# Fitting a nanobody to an Arthrobacter YlxR domain

How can a binder cover greasy side chains while satisfying the charges and backbone groups beside them? That is the problem at this site on a YlxR domain-containing protein from an unclassified Arthrobacter. All structures and binding effects here are model predictions, and experiments might show otherwise.

Target: MAAQDSSAHAELTLPNPAVRTCIGCRKATARDQLIRLVRSTNGTGETVALVDVQARMPGRGAWLHPGLECWRLAIKRRAIGRALPGVTNVHAVELFAEEGLPTQA

Starting nanobody: QVKLEESGGGLVQAGRSLRLSCAASEHTLDDYNMGWFRQAPGKERESVAVIFPGTDITSYADSVKGRFTISRDNAKKTLYLQMNSLKPEDTAVYYCAAFESPTPPYKSWGQGTQVTVSS

Predicted starting complex, target first:
Amino acid sequence: MAAQDSSAHAELTLPNPAVRTCIGCRKATARDQLIRLVRSTNGTGETVALVDVQARMPGRGAWLHPGLECWRLAIKRRAIGRALPGVTNVHAVELFAEEGLPTQA
Amino acid sequence: QVKLEESGGGLVQAGRSLRLSCAASEHTLDDYNMGWFRQAPGKERESVAVIFPGTDITSYADSVKGRFTISRDNAKKTLYLQMNSLKPEDTAVYYCAAFESPTPPYKSWGQGTQVTVSS
């Protein structure tokens, strides 16, 4: 007597394109549809978040949809500091959002 | 520093189209975040559309999505806003802006061009 359930798994595990999670709304999105943030150091030695639009700066990135609501949500929930450990100043990110990004539903 | 000059505004009937242009001076547009903004009487300035350097990422305010298209011609150093299906609520002064990355504060603004949409 033997009953072995061997599940035949579909091999439909598709390779994902470069996908990142928006730290505002938490939806997975193709990286080329998101804006990158990086950790850096300003002229006074403070650890800051910067906007890396061309995604060419070195280091770990955090990613956001290019709409004001995702950026406001990330700031409100302190998601930038969680995604970029050590950042204590997000002023550059706040200005970029409030002065540049359109409102989206 | 980039100098920006808008043109193409005017009085137009609802349902019609306009194309705004923004001429940039000495630098390529590829070096800047570029956007169109508008300010209606009694309202705060709002971001209408933005295009990002080195990528094809664009973003639109929900109020104009599907009707407006931002584009650029780097050879002519010109940013465009094609505005279709215009509505009276699109009446505003429209501004072109360039945002230098990665260090704020950054802004270069044009003088604005008036768009008036009559019903």

Numbering is sequential along each chain rather than by an antibody scheme. Every swap is made in the binder and judged against the current lead, initially the starting nanobody.

## Design 1: P53W/K107L

Problem: Would P53W/K107L likely compromise the binder's hold?

Solution: Yes, severely, the prediction says. The lead's P53 in CDR2 rests on target V53, and K107 in CDR3 forms a salt bridge with target E99. Tryptophan adds bulk and leucine removes the charge. No reliable pose emerges, and either swap could be responsible.

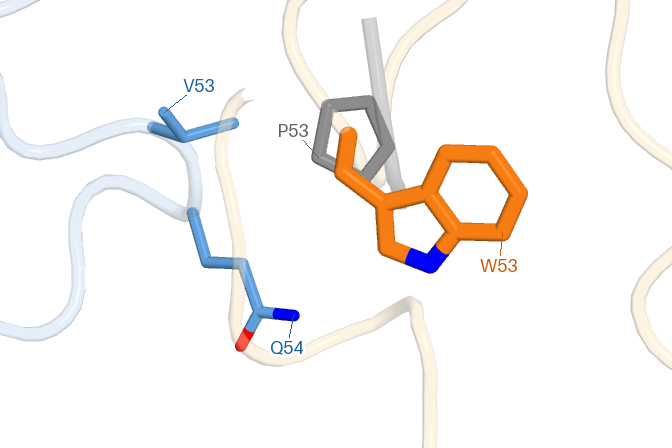
P53W beside target V53 and Q54, with the old side chain gray, the new one orange and target residues blue. Dashes in these pictures mark polar contacts in a single prediction; a bond that most other predictions lack is treated as absent in the text.

## Design 2: G54F/I57V

Problem: Does G54F/I57V make the binder stick better?

Solution: No, predicted binding is far worse, with no dependable pose. In CDR2, G54 has no steady contact, while I57 lies against target D32, Q33, I35 and P66. Crowding by phenylalanine or lost packing with valine could explain it.

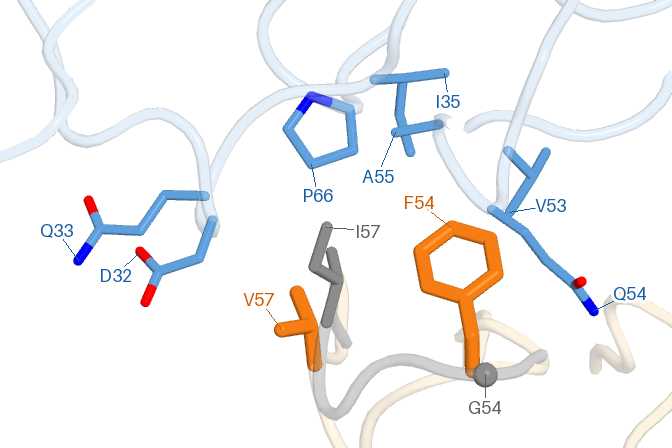
G54F/I57V laid onto the earlier pose, with target D32, Q33, I35, V53, Q54 and P66.

## Design 3: F52Y/S59Y

Problem: Is binding gained or reduced with F52Y/S59Y?

Solution: Sharply reduced in the model, which cannot place the binder confidently. In CDR2, F52 covers target I35, P66 and F96, while S59 hydrogen-bonds to target Q104 and the P66 backbone. The swaps may bury a hydroxyl and overfill serine's space.

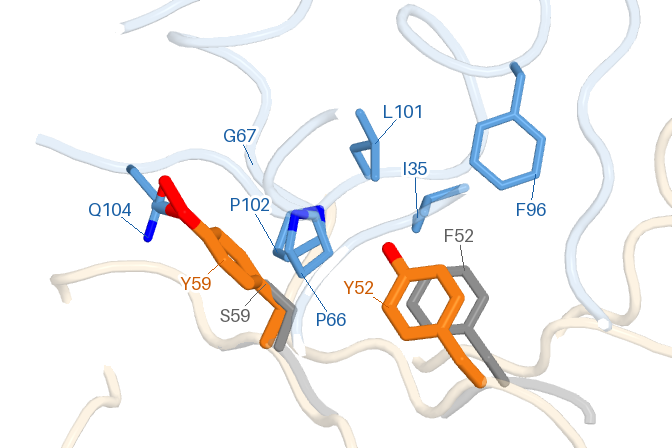
F52Y/S59Y among target I35, P66, F96, P102 and Q104.

## Design 4: I57H

Problem: Say what I57H does to the interaction.

Solution: It is predicted to loosen it greatly, leaving the pose uncertain. A flat, polar ring probably cannot reproduce isoleucine's fit against target P66 and its neighbours.

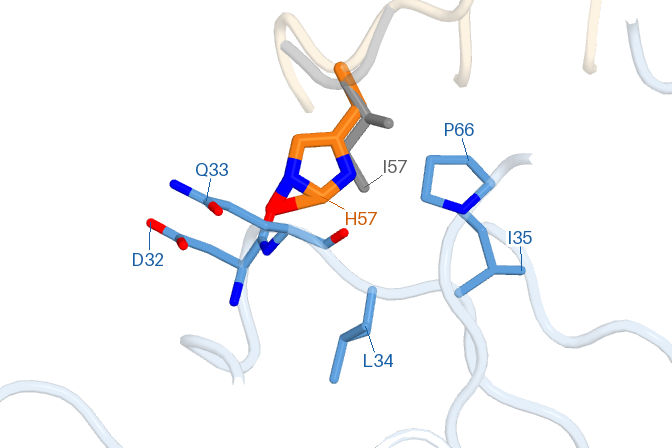
I57H near target D32, Q33, I35 and P66.

## Design 5: S101T/P105R

Problem: Is S101T/P105R likely to weaken the grip?

Solution: No, the predicted grip tightens, and this becomes the current lead. Neither original CDR3 residue has a steady contact. T101 now meets target V51 and F96, plausibly through its added methyl, while R105 finds no regular partner. Binder K107 trades its salt bridge for a bond to the target E99 backbone, and binder N33 leaves target F96. Neither swap is tested alone.

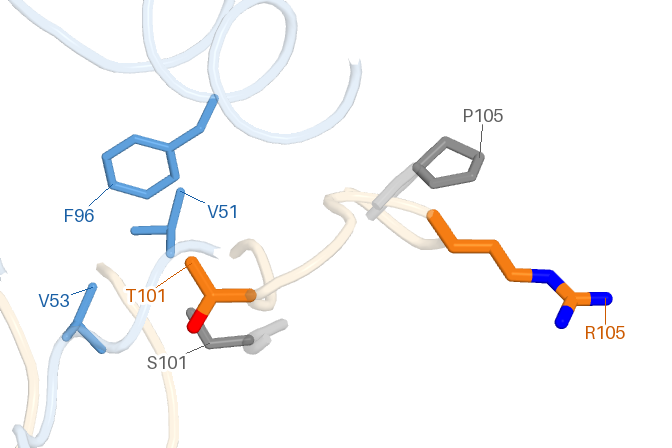
S101T/P105R with target V51, V53 and F96.

## Design 6: I57R/S59G

Problem: Would I57R/S59G improve binding?

Solution: No, computed binding falls steeply. R57 gains hydrogen bonds to the backbone of target L34 and V53 but leaves P66. G59 loses serine's hydrogen bonds, and binder Y60 loses its bond to target Q104. The new bonds apparently cannot repay these losses.

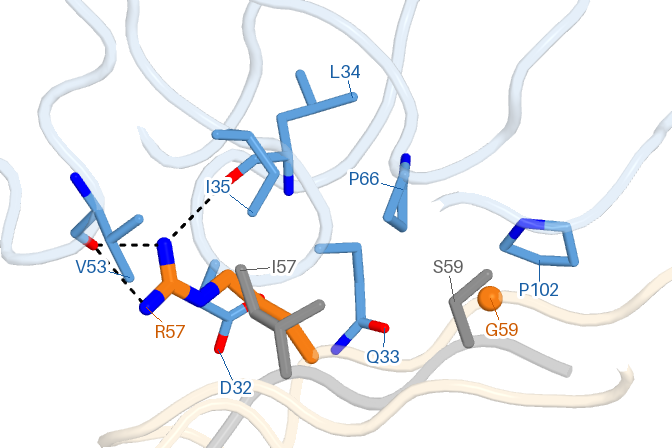
I57R/S59G near target L34, V53, P66 and P102.

## Design 7: T103N

Problem: Does T103N bring a gain or a loss?

Solution: A predicted gain, giving a new lead. Neither residue at this CDR3 position steadily touches the target, so the effect is probably indirect. Binder K107 recovers its salt bridge, N33 returns to target F96 and F52 reaches target L101, although binder P102 leaves target L50.

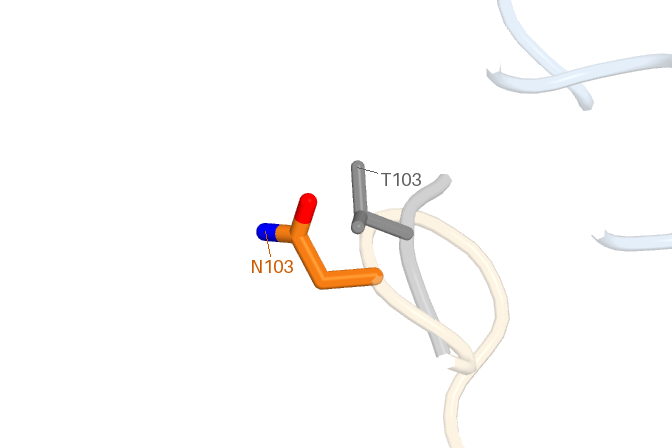
T103N, with no target residue close enough to draw.

## Design 8: N33Q

Problem: Describe the effect of N33Q.

Solution: The modelled interaction loosens markedly. This CDR1 residue still touches target F96, but its extra length may displace CDR3: binder F99 leaves target F96, T101 leaves target V51, and K107 loses its bond to the target E99 backbone.

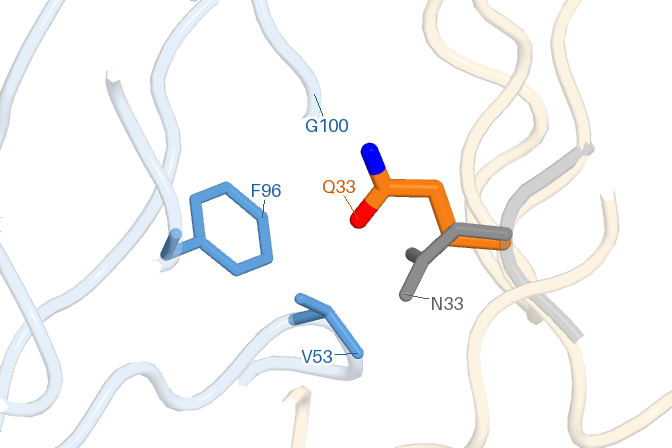
N33Q beside target V53, F96 and G100.

## Design 9: N33Y/P53N

Problem: Would N33Y/P53N compromise the hold?

Solution: Yes, badly, according to the model. Y33 keeps target F96 and adds G100, while N53 only grazes target V53. Despite new contacts elsewhere, binder F99 loses target F96 and G100. Crowding at 33 again seems plausible, though P53N may contribute.

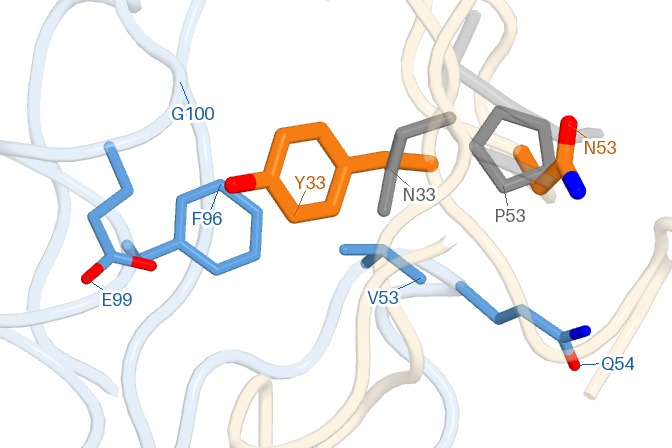
N33Y/P53N with target V53, F96 and G100.

## Design 10: T55F

Problem: Does T55F help the binder stick?

Solution: No, predicted binding stays roughly level, and the lead stands. T55 in CDR2 brushes target V53, whereas F55 lies against target D32. Binder N33 and F99 both lose target F96, perhaps offsetting the new contact.

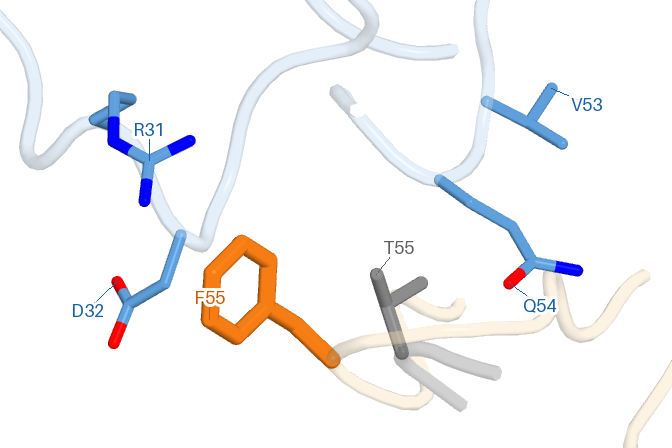
T55F near target R31, D32 and V53.

## Design 11: S59K

Problem: Is binding gained or reduced with S59K?

Solution: Heavily reduced in the prediction, with no trustworthy pose. Serine fits against target P66 and P102 while bonding to the P66 backbone, a snug arrangement that a long, charged lysine probably cannot copy.

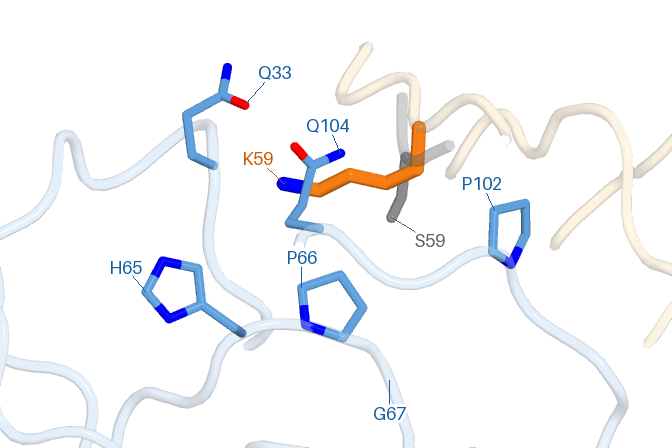
S59K among target P66, G67, P102 and Q104.

## Design 12: T58G

Problem: Say what T58G does to the interaction.

Solution: It is expected to loosen it greatly. Only a faint touch on target P66 disappears, too little to explain this. Glycine may make CDR2 too flexible between I57 and S59.

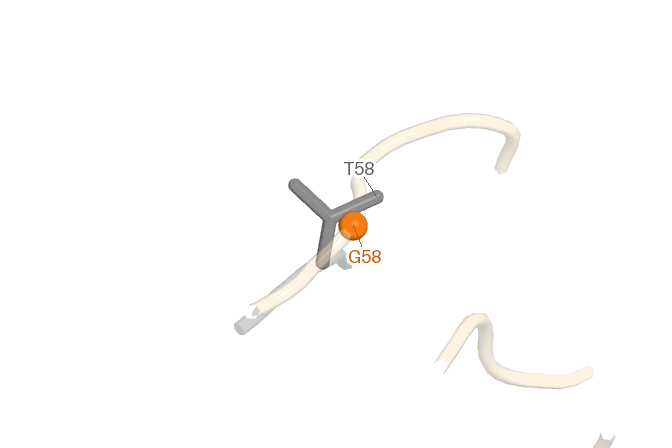
T58G, with no target residue within drawing range.

## Design 13: F52M/S59Y

Problem: Is F52M/S59Y likely to undermine the grip?

Solution: Yes, the predicted loss is large and the pose unresolved. Methionine replaces the ring covering target I35, P66, F96 and L101. Since S59Y also appears in design 3, tyrosine could account for both results, leaving position 52 unsettled.

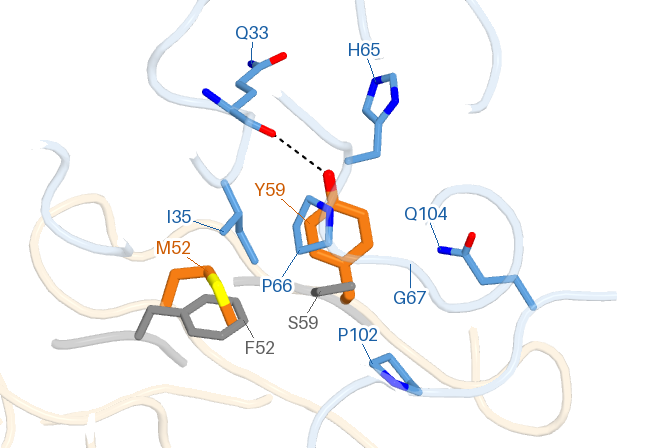
F52M/S59Y near target I35, P66, P102 and Q104.

## Design 14: P53S

Problem: Does P53S make the binder stick better?

Solution: Yes, predicted binding improves, and this takes the lead. Serine only skims target V53 and Q54, but binder T55 now settles onto V53. Removing proline's backbone constraint may let CDR2 seat better.

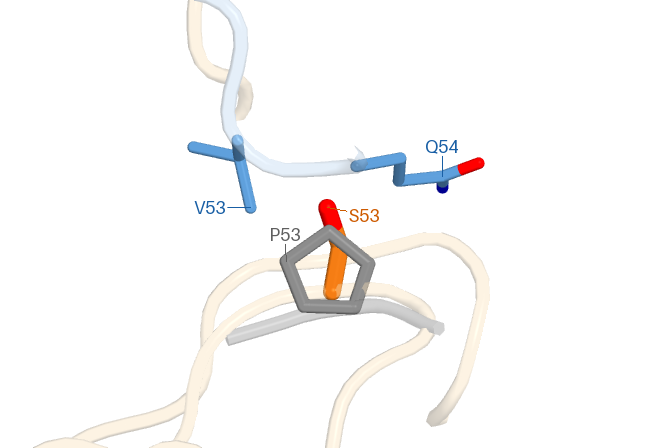
P53S beside target V53 and Q54.

## Design 15: D56S/Y106D

Problem: Is binding gained or reduced with D56S/Y106D?

Solution: Gained in the model, making this the current lead. Neither position, in CDR2 and CDR3 respectively, has a steady contact before or after. Framework S47 gains a backbone-to-backbone hydrogen bond with target T103, but the contacts do not reveal which swap helps.

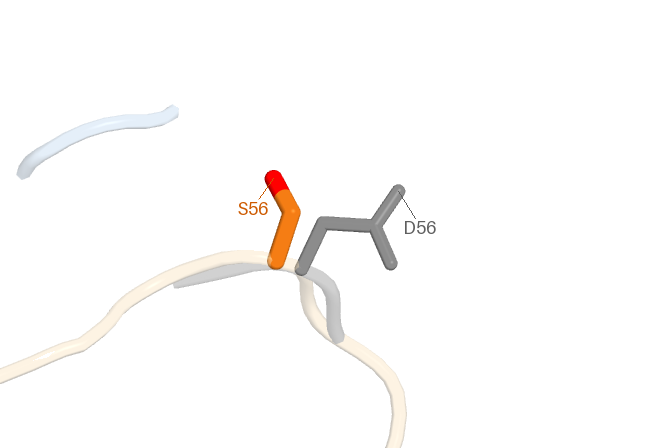
D56S, with no target residue near enough to show.

## Design 16: R105K

Problem: Describe the effect of R105K.

Solution: The predicted interaction holds about steady, so arginine stays. In the current lead, R105 forms salt bridges with target E98 and E99. Lysine loses these but lies against target L95 and E99, which may compensate.

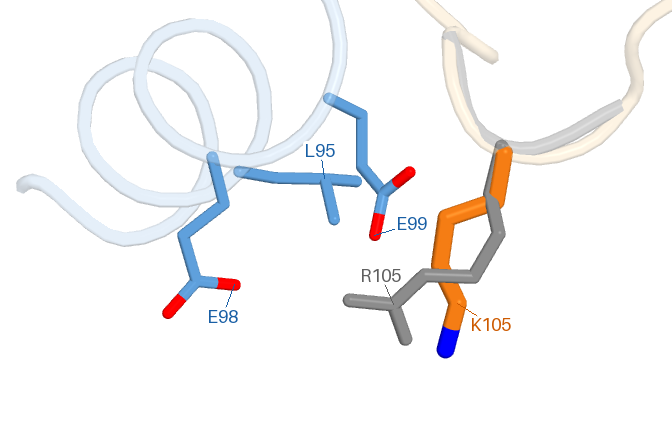
R105K with target L95, E98 and E99.

## Design 17: D30E/T58R

Problem: Would D30E/T58R compromise the hold?

Solution: Unlikely; the computed hold stays about the same, as does the lead. In CDR1, E30 loses aspartate's slight touch on target Q54, while R58 grazes target P66 as threonine does. Both side chains appear peripheral.

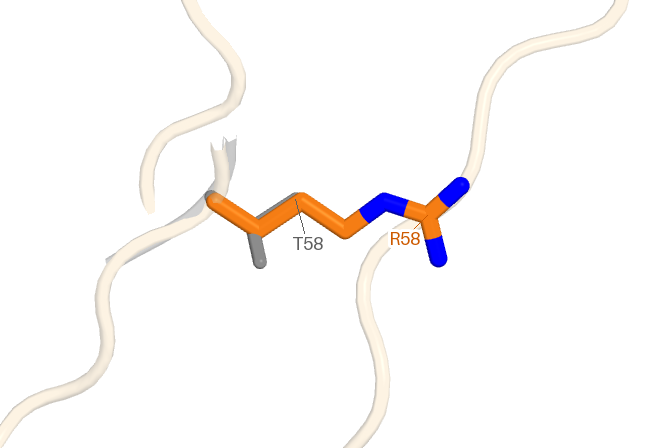
T58R, with no target residue close enough to draw.

## Design 18: G54Q

Problem: Would G54Q improve binding?

Solution: No, predicted binding is much worse. Glutamine presses on target Q54, which glycine merely brushes. New contacts appear elsewhere, but binder T101 loses target V51 and V53, and S47 loses its bond to target T103. A side chain here may shift the whole binder.

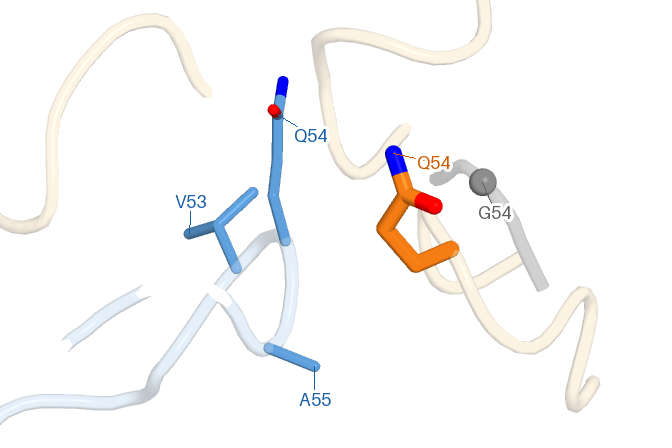
G54Q beside target V53, Q54 and A55.

## Design 19: S53P/S59W

Problem: Does S53P/S59W bring a gain or a loss?

Solution: A predicted loss. The restored proline skims target V53 and Q54 as serine does. W59 spreads over target P66, P102, T103 and Q104 but drops the P66 backbone bond, and binder S47 loses its bond to T103. Both swaps may cost something, given designs 11 and 14.

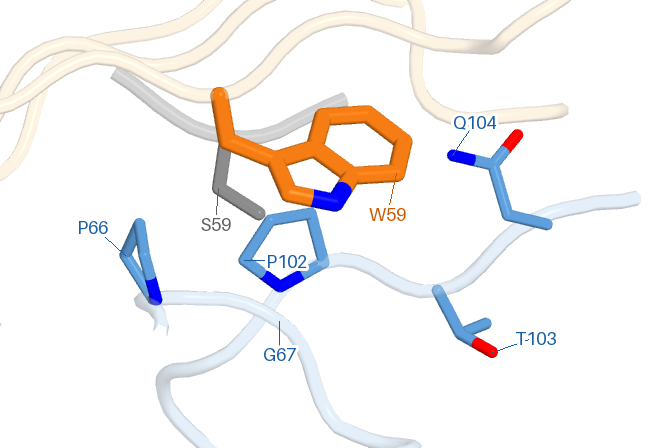
S53P/S59W, showing W59 with target P66, P102, T103 and Q104.

## The resulting nanobody

The best overall is design 15, carrying P53S/D56S/S101T/T103N/P105R/Y106D. It is predicted to bind far better than the start, with a confidently modelled interface.

Final sequence: QVKLEESGGGLVQAGRSLRLSCAASEHTLDDYNMGWFRQAPGKERESVAVIFSGTSITSYADSVKGRFTISRDNAKKTLYLQMNSLKPEDTAVYYCAAFETPNPRDKSWGQGTQVTVSS

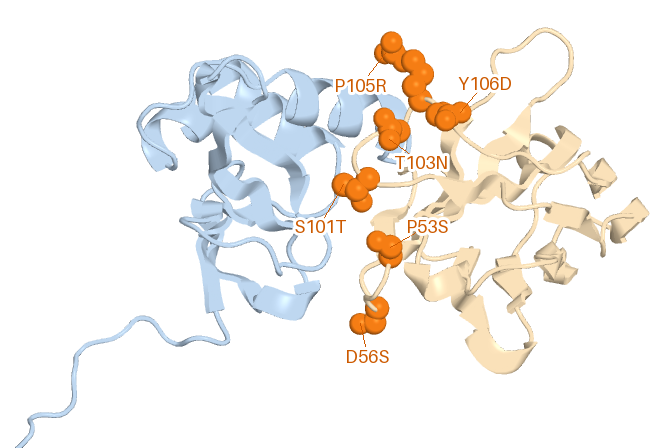
The final complex, with the target pale blue, the binder pale orange and changed side chains as orange spheres.

## What this target wants

The predictions favor nonpolar cover for the target's greasy surface: binder F52 over I35, P66, F96 and L101, I57 against P66, and F99, T101 and P104 around F96. They favor a small hydroxyl at binder 59 for the target P66 backbone, with framework S47, Y60 and D62 hydrogen-bonding along target T103 to A105. Positive side chains at binder 105 and 107 complement target E98 and E99.

The models also prefer asparagine at binder 33 and 103, serine at 53 and glycine at 54. They disfavor added bulk at 33, 54 and 59, histidine at 57 and glycine at 58. Extra contacts seem to be of little use when they disturb the ones already holding the binder in place.